# Fitting a minibinder to a DUF3606 domain

How do you grip a surface that is greasy in one place and charged right beside it? This site on a DUF3606 domain-containing protein from Erwiniaceae pairs a helix bearing aromatic, leucine and threonine side chains with a loop carrying two arginines. An 83-residue helical minibinder has to accommodate both.

Target sequence: MKDPIQRRIPHDLTQVIINEHWQITYWTLTLQTTQERLNRAIREVGSNTELIRAWLKEHPPLITPKTMI

Starting binder: SNGEAPMSPKEERDMKDRIASAVEDHLKELKKKGITTKKGLTAGMNKIVAYATADMSPKQKRIVKEAKDDEIEAMLAEIAAES

Computed backbone of the complex, before any changes:
């Protein structure tokens, strides 16, 4: 019997766990971020996926938000 | 000092399988926007993959690129079957 998604996604999607290379890659693709920014988000807010998503949105990469000043 | 063991072919296949769902989810979003050509799907996914793997080793970048290509071919086959 084939378990269609047991090996293809992290066991708990509410937690960002990156102990293995595939987990890091899965989450950088899913969250559309880099390994460095993902590690920083986890350090700042813990492993809760929704908190990490919020941190990434509130700390975008070095992008100038306006053309005036 | 230690070197890390190289990944076996089975470990590389396992990594591709484990990230395939994340790749597929992005491809489904592109398809919903009407992007159904190989060139369009590849262009959209290249941006995502390049950013997500920017600080990874060349070997890991290649594994992810291969997973992207595999999933693009699967999506193209599904689109063809729907017509």
């Amino acid at each position: 019997m084939k378990d269609p998604i047991q090996r293809r996604i992290p066991h708990d999607l509410t937690q960002v766990i990156i102990n293995e290379h595939w987990q890091i890659t899965y989450w950088t693709l899913t969250l559309q971020t880099t390994q460095e920014r993902l590690n920083r988000a986890i350090r700042e807010v813990g492993s809760n996926t929704e908190l990490i998503r919020a941190w990434l949105k509130e700390h975008p990469p070095l992008i100038t938000p306006k053309t005036m000043i | 000092s230690n070197g890390e063991a190289p990944m076996s072919p089975k470990e590389e296949r396992d990594m591709k399988d484990r990230i395939a769902s994340a790749v597929e989810d992005h491809l489904k979003e592109l398809k919903k926007k009407g992007i159904t050509t190989k060139k369009g799907l590849t262009a959209g996914m290249n941006k995502i993959v390049a950013y997500a793997t920017a600080d990874m080793s060349p070997k890991q970048k290649r594994i992810v690129k291969e997973a992207k290509d595999d999933e693009i071919e699967a999506m193209l086959a599904e689109i063809a079957a729907e017509s």

Every structure and binding outcome here is computed, not measured. Each mutant is built on the current lead and compared with it, beginning with the starting binder.

## Isoleucine 19 to alanine, serine 21 to threonine

Is this pair a help, a hindrance or neither? A large hindrance to predicted binding. In the binder's first helix, Ile19 rests against target Thr25, Tyr26 and Leu29, while Ser21 hydrogen-bonds to the backbone of target Arg8. The mutant cannot be placed reliably, and neither substitution can be blamed alone.

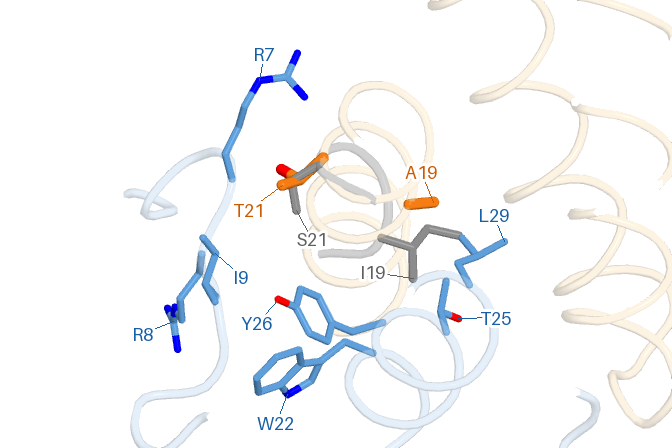
Isoleucine 19 to alanine and serine 21 to threonine, with old side chains gray, new ones orange, and target residues including Arg8 and Leu29 blue. Each close-up shows one of several predicted models, with close polar atoms joined by dashes; only those that persist from model to model count as bonds in the text.

## Aspartate 17 to alanine

Gain, loss or wash? A large predicted loss. Binder Asp17 only grazes target Arg7 and Arg8, yet with alanine no convincing complex emerges. Its negative charge may matter near those arginines more than its sparse contacts suggest.

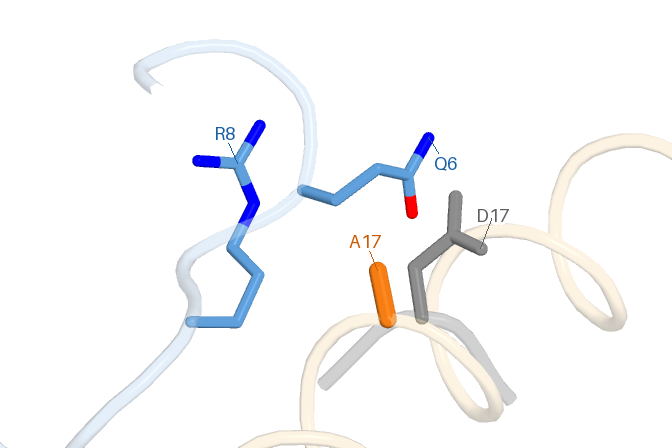
Aspartate 17 to alanine, beside target Gln6 and Arg8.

## Tyrosine 51 to isoleucine, alanine 74 to leucine

Does this pair leave affinity unchanged? No, predicted affinity increases, and this becomes the current lead. In the binder's second helix, Tyr51 lies across target Gln32, Thr33 and Thr34. Isoleucine touches only Thr33, while binder Ile48 gains contact with target Gln32. Position 74, in the third helix, makes no steady contact either way. The smaller residue at 51 may let its helix settle better, though either substitution could be responsible.

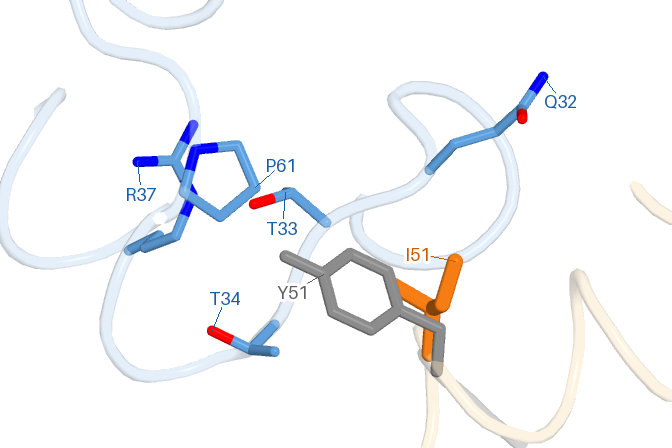
Tyrosine 51 to isoleucine, beside target Gln32, Thr33 and Thr34.

## Arginine 18 to alanine

Is this mutant a stronger binder than the current lead? Yes, it is predicted to be stronger, and it takes over. Binder Arg18 contacts target Trp22, whereas alanine nestles against both Trp22 and Tyr26. Binder Asp14 and Asp17 also gain contacts, although Ile19 loses one and Ala52 loses a backbone hydrogen bond. Removing a long, positive side chain near target Arg8 plausibly eases the approach.

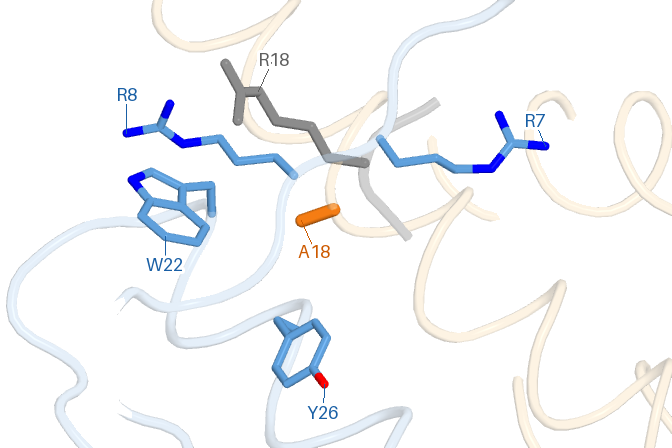
Arginine 18 to alanine, beside target Arg8, Trp22 and Tyr26.

## Serine 21 to aspartate

Does this substitution loosen the binder's hold? Yes, the modelled hold is much reduced. Aspartate touches target Ile9 but gives up serine's hydrogen bond to the Arg8 backbone. A hydroxyl can donate a hydrogen bond and a carboxylate cannot, which may outweigh any attraction to the arginines.

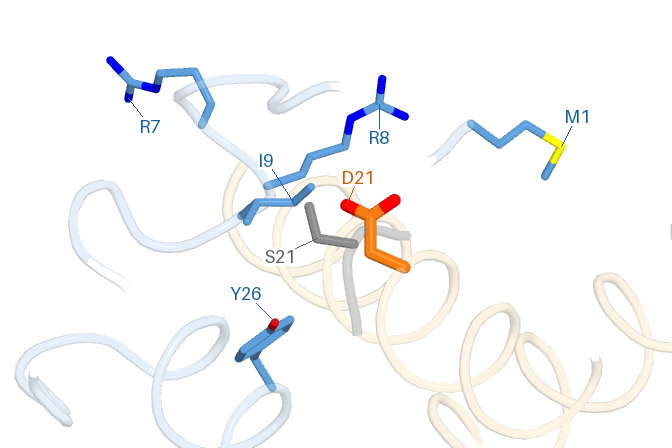
Serine 21 to aspartate, beside target Arg7, Arg8 and Ile9.

## Arginine 13 to phenylalanine, isoleucine 51 to alanine

Do these substitutions help, hinder or do neither? They hinder predicted binding. Binder position 13 loses its faint touch on target Gln6, and Ala51 only skims the loop where isoleucine meets target Thr33. The backbone hydrogen bond between binder Asp17 and target Arg8 also disappears. Lost packing at 51 is one possible cause.

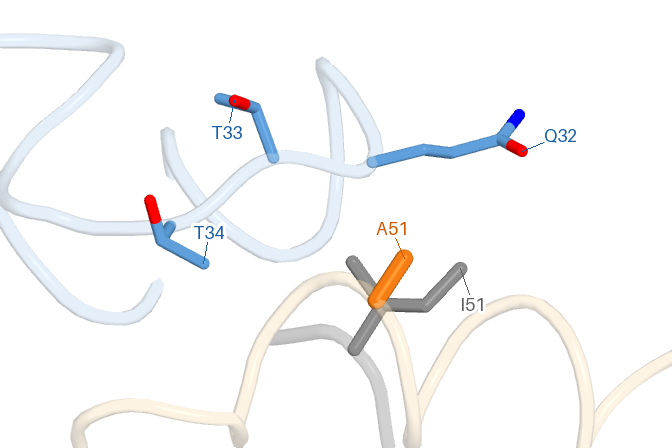
Isoleucine 51 to alanine, beside target Gln32, Thr33 and Thr34.

## Alanine 18 to glycine, isoleucine 19 to leucine

A quick check: gain, loss or wash? A large computed loss. Without its methyl group, binder position 18 hardly reaches target Trp22 and Tyr26, and Leu19 keeps target Thr25 but loses Leu29. Glycine also tends to destabilize helices, so both packing and shape may suffer.

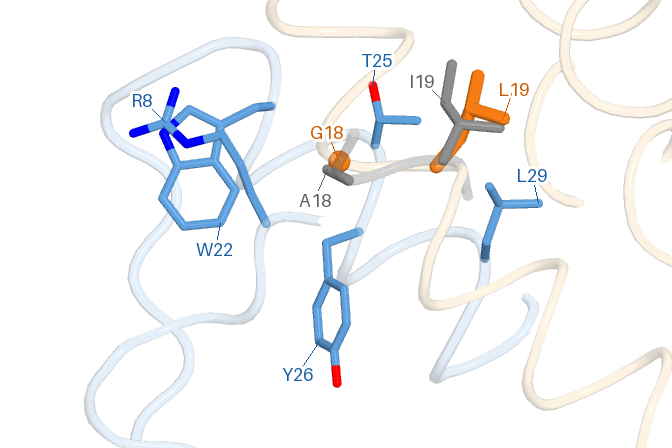
Alanine 18 to glycine and isoleucine 19 to leucine, beside target Trp22, Thr25, Tyr26 and Leu29.

## Alanine 18 to tryptophan

Does this substitution leave affinity intact? Yes, predicted affinity is about the same, and alanine stays. Tryptophan keeps target Trp22 and trades Tyr26 for Arg8 and Ile9. Binder Arg13 gains hydrogen bonds to the backbone of target Asp3 and Pro4, while binder Asp14 and Asp17 lose contacts. The gains and losses appear to cancel.

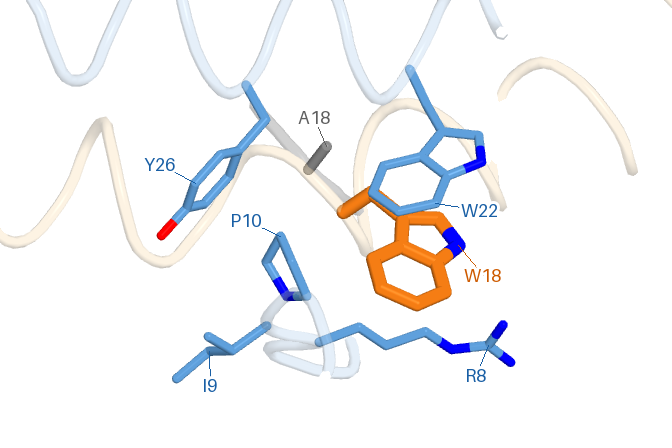
Alanine 18 to tryptophan, beside target Arg8, Ile9 and Trp22.

## Aspartate 17 to tryptophan, alanine 20 to tryptophan

Does this mutant bind more strongly than the current lead? No, it is predicted to be weaker. Binder Trp17 still lies along the target loop and hydrogen-bonds to Gln6, but the backbone bond with Arg8 is gone. Binder position 20 shifts from target Arg7 to Gln6, and Arg7 swaps its salt bridge from binder Glu71 to binder Asp25. Two bulky rings may push the loop out of position.

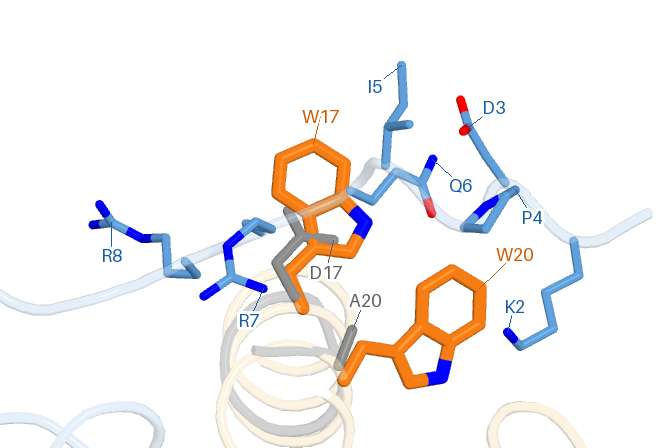
Aspartate 17 and alanine 20 to tryptophan, beside target Gln6, Arg7 and Arg8.

## Methionine 15 to tyrosine

Does tyrosine here reduce the binder's grip? Yes, the predicted grip weakens. Binder Met15 lies against target Trp22 and Thr25; tyrosine keeps Thr25 but exchanges Trp22 for His21. Binder Ala18 also loses target Tyr26, suggesting that a rigid ring fits less comfortably than a flexible chain.

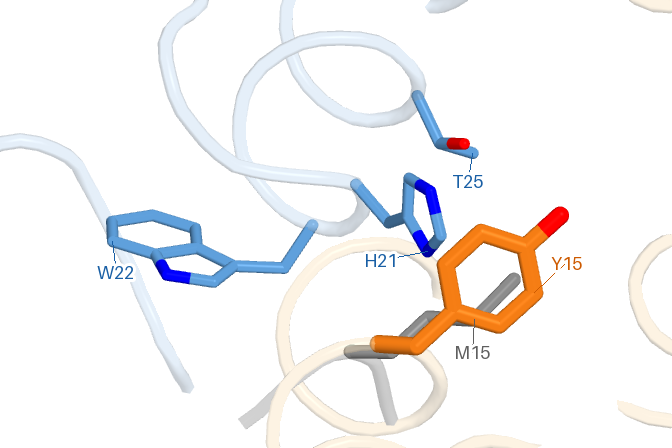
Methionine 15 to tyrosine, beside target His21, Trp22 and Thr25.

## Glutamate 24 to aspartate, glutamine 60 to glycine

What is the verdict: help, hindrance or neither? Neither, really, in the prediction, so the current lead stands. The shorter acid at binder position 24 preserves the salt bridge to target Arg7. Binder Gln60, in the third helix, only brushes target His21, so there is probably little to lose.

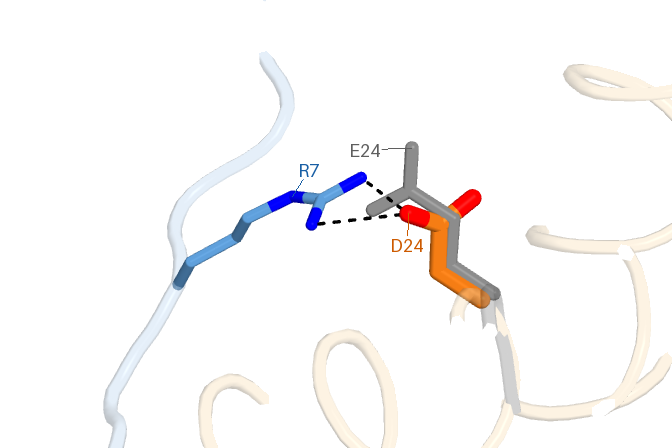
Glutamate 24 to aspartate, beside target Arg7.

## Isoleucine 19 to glutamate, alanine 54 to tyrosine

Is this pair a gain, a loss or a wash? A predicted loss. Binder Glu19 keeps target Leu29 but loses Thr25, while Tyr54, in the binder's second helix, makes fuller contact with target Thr34. Putting a charge against leucine may cost more than the new packing returns.

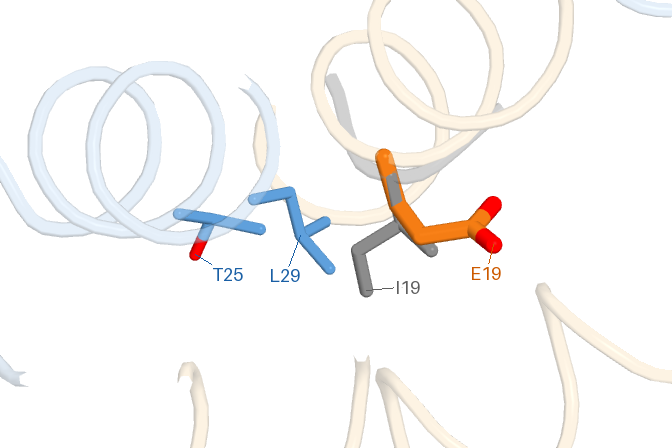
Isoleucine 19 to glutamate, beside target Thr25 and Leu29.

## Alanine 52 to leucine

Is affinity intact after this substitution? No, predicted affinity drops sharply. Binder Ala52 sits against target Thr28 and Leu29, and the mutant has no dependable bound arrangement. There is probably room for a methyl group here and little more.

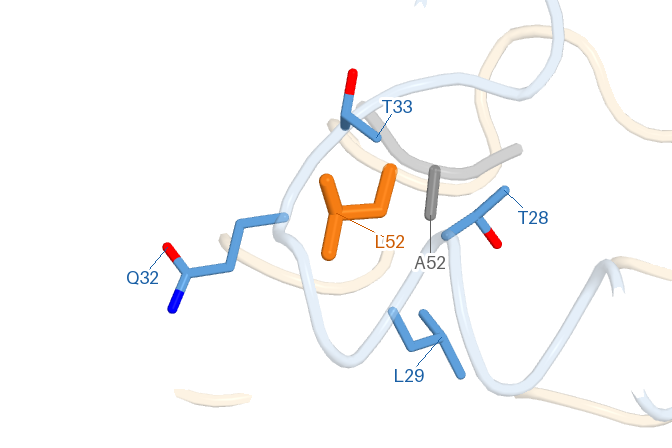
Alanine 52 to leucine, beside target Thr28 and Leu29.

## Isoleucine 19 to leucine

Does leucine alone make a stronger binder than the current lead? No, a weaker one, as modelled. Both isomers touch target Thr25 and Leu29, so the contacts do not explain the difference. The earlier pairing with binder Gly18 fares worse still, suggesting that glycine adds its own penalty.

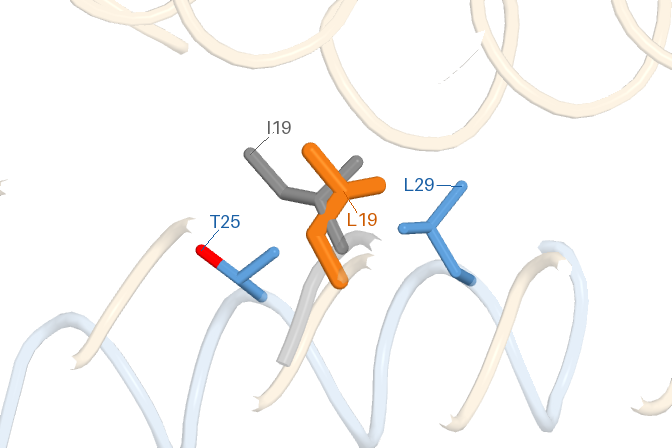
Isoleucine 19 to leucine, beside target Thr25 and Leu29.

## Isoleucine 19 to alanine

Does alanine alone reduce the hold? No, the predicted hold becomes firmer, making this the current lead. Binder Ala19 scarcely reaches target Thr25 and Leu29, while binder Glu24 replaces Ala20 in packing against target Arg7. A small, helix-favoring residue may seat the whole helix better. This also casts suspicion on binder Thr21 in the first mutant, although the surrounding sequence differs.

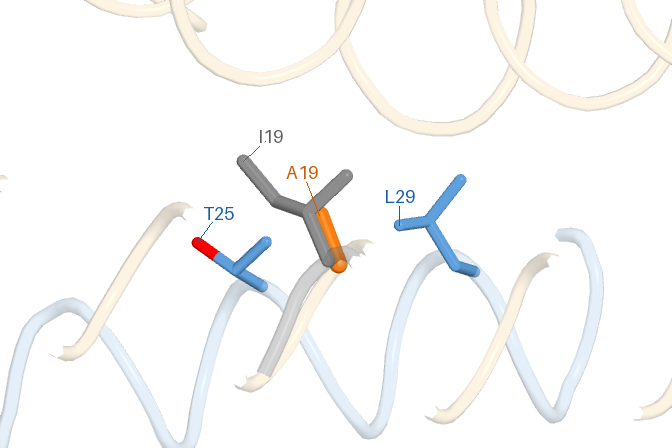
Isoleucine 19 to alanine, beside target Thr25 and Leu29.

## Alanine 18 to methionine

Is methionine a help, a hindrance or neither? A large predicted hindrance. It retains target Trp22 and Tyr26 and adds Arg8 and Ile9, but binder Asp14 and Asp17 lose contacts with the target loop. Size alone cannot explain this, since tryptophan is tolerated. Methionine may disturb the loop without the compensating hydrogen bonds seen in that mutant.

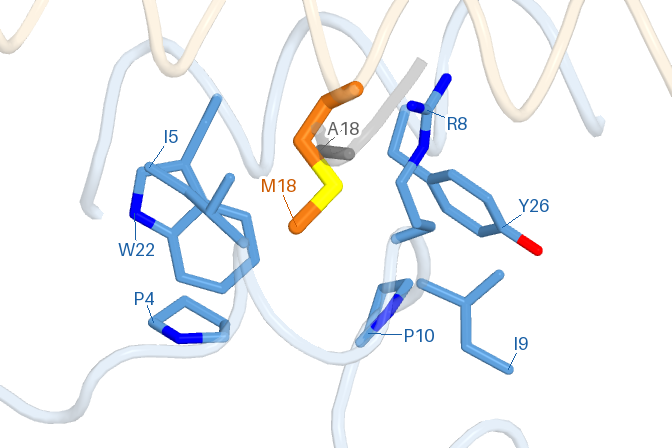
Alanine 18 to methionine, beside target Arg8, Ile9, Trp22 and Tyr26.

## Methionine 15 to leucine, serine 21 to tyrosine

Gain, loss or wash for these two? A large loss in computed binding. Binder Leu15 keeps methionine's contact with target Thr25. Binder Tyr21 leans on target Arg7 and Ile9, but the hydrogen bonds from binder positions 17 and 21 to target Arg8 vanish, as does binder Glu71's salt bridge. That points toward tyrosine without isolating it.

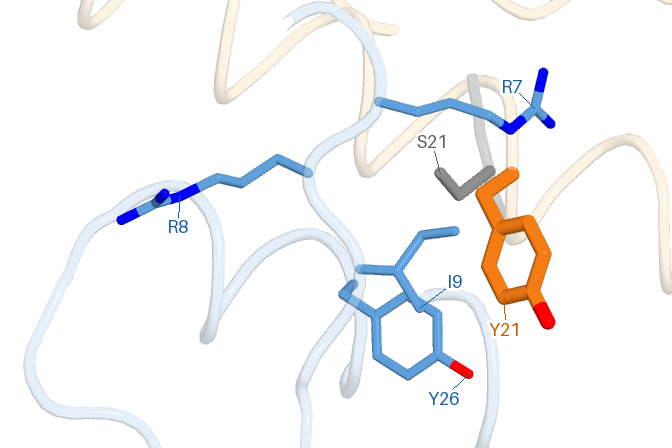
Serine 21 to tyrosine, beside target Arg7, Arg8 and Ile9.

## Glutamate 11 to lysine, alanine 20 to tyrosine

Does this pair leave affinity intact? Yes, predicted affinity is about the same, and neither substitution is kept. Binder position 11 loses a glancing contact with target His21, Tyr20 reaches target Ile5, and binder Met15 moves from target Thr25 to His21. Both substituted positions seem peripheral.

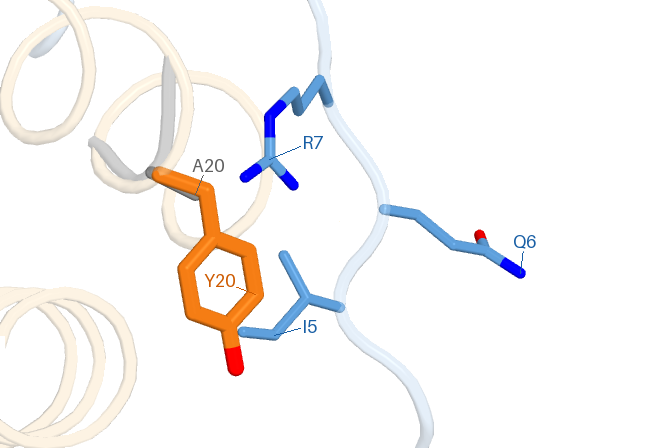
Alanine 20 to tyrosine, beside target Ile5, Gln6 and Arg7.

## What the target asks of a binder

The best design carries tyrosine 51 to isoleucine, alanine 74 to leucine, arginine 18 to alanine and isoleucine 19 to alanine. Its predicted binding is far better than the starting binder's, and its interface is confidently modelled.

Final binder: SNGEAPMSPKEERDMKDAAASAVEDHLKELKKKGITTKKGLTAGMNKIVAIATADMSPKQKRIVKEAKDDEIELMLAEIAAES

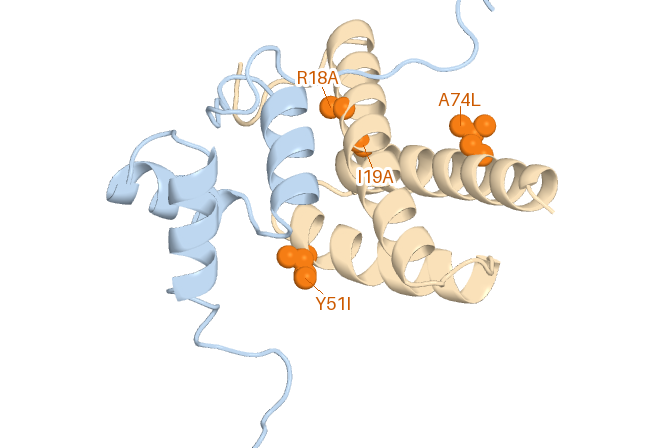
The final complex, with the target pale blue, the binder pale orange and side chains that differ from the start as orange spheres.

Along the target's arginine loop, the predictions favor backbone hydrogen bonds surrounded by acids. Binder Ser21 and the backbone of Asp17 bond to the backbone of target Arg8. Binder Asp14 forms a salt bridge with that arginine, while binder Glu24 and Glu71 pair with target Arg7.

Against the target's helix, they favor small side chains. Binder alanines 18, 22 and 52 together cover target Trp22, Tyr26, Thr28 and Leu29, and alanine is the best residue tried at binder position 19. Larger nonpolar residues work around this patch: binder Met15 meets target Thr25, and binder Ile51 and Leu74, favored as a pair, meet target Thr33 and Ile5 respectively.

The predictions argue against replacing the binder's Asp17 or Ser21, and against leucine at 19 or 52, tyrosine at 15, and glycine, methionine or arginine at 18. A side chain that touches more of the target does not necessarily improve predicted binding, so judge each substitution by what happens to its neighbors too.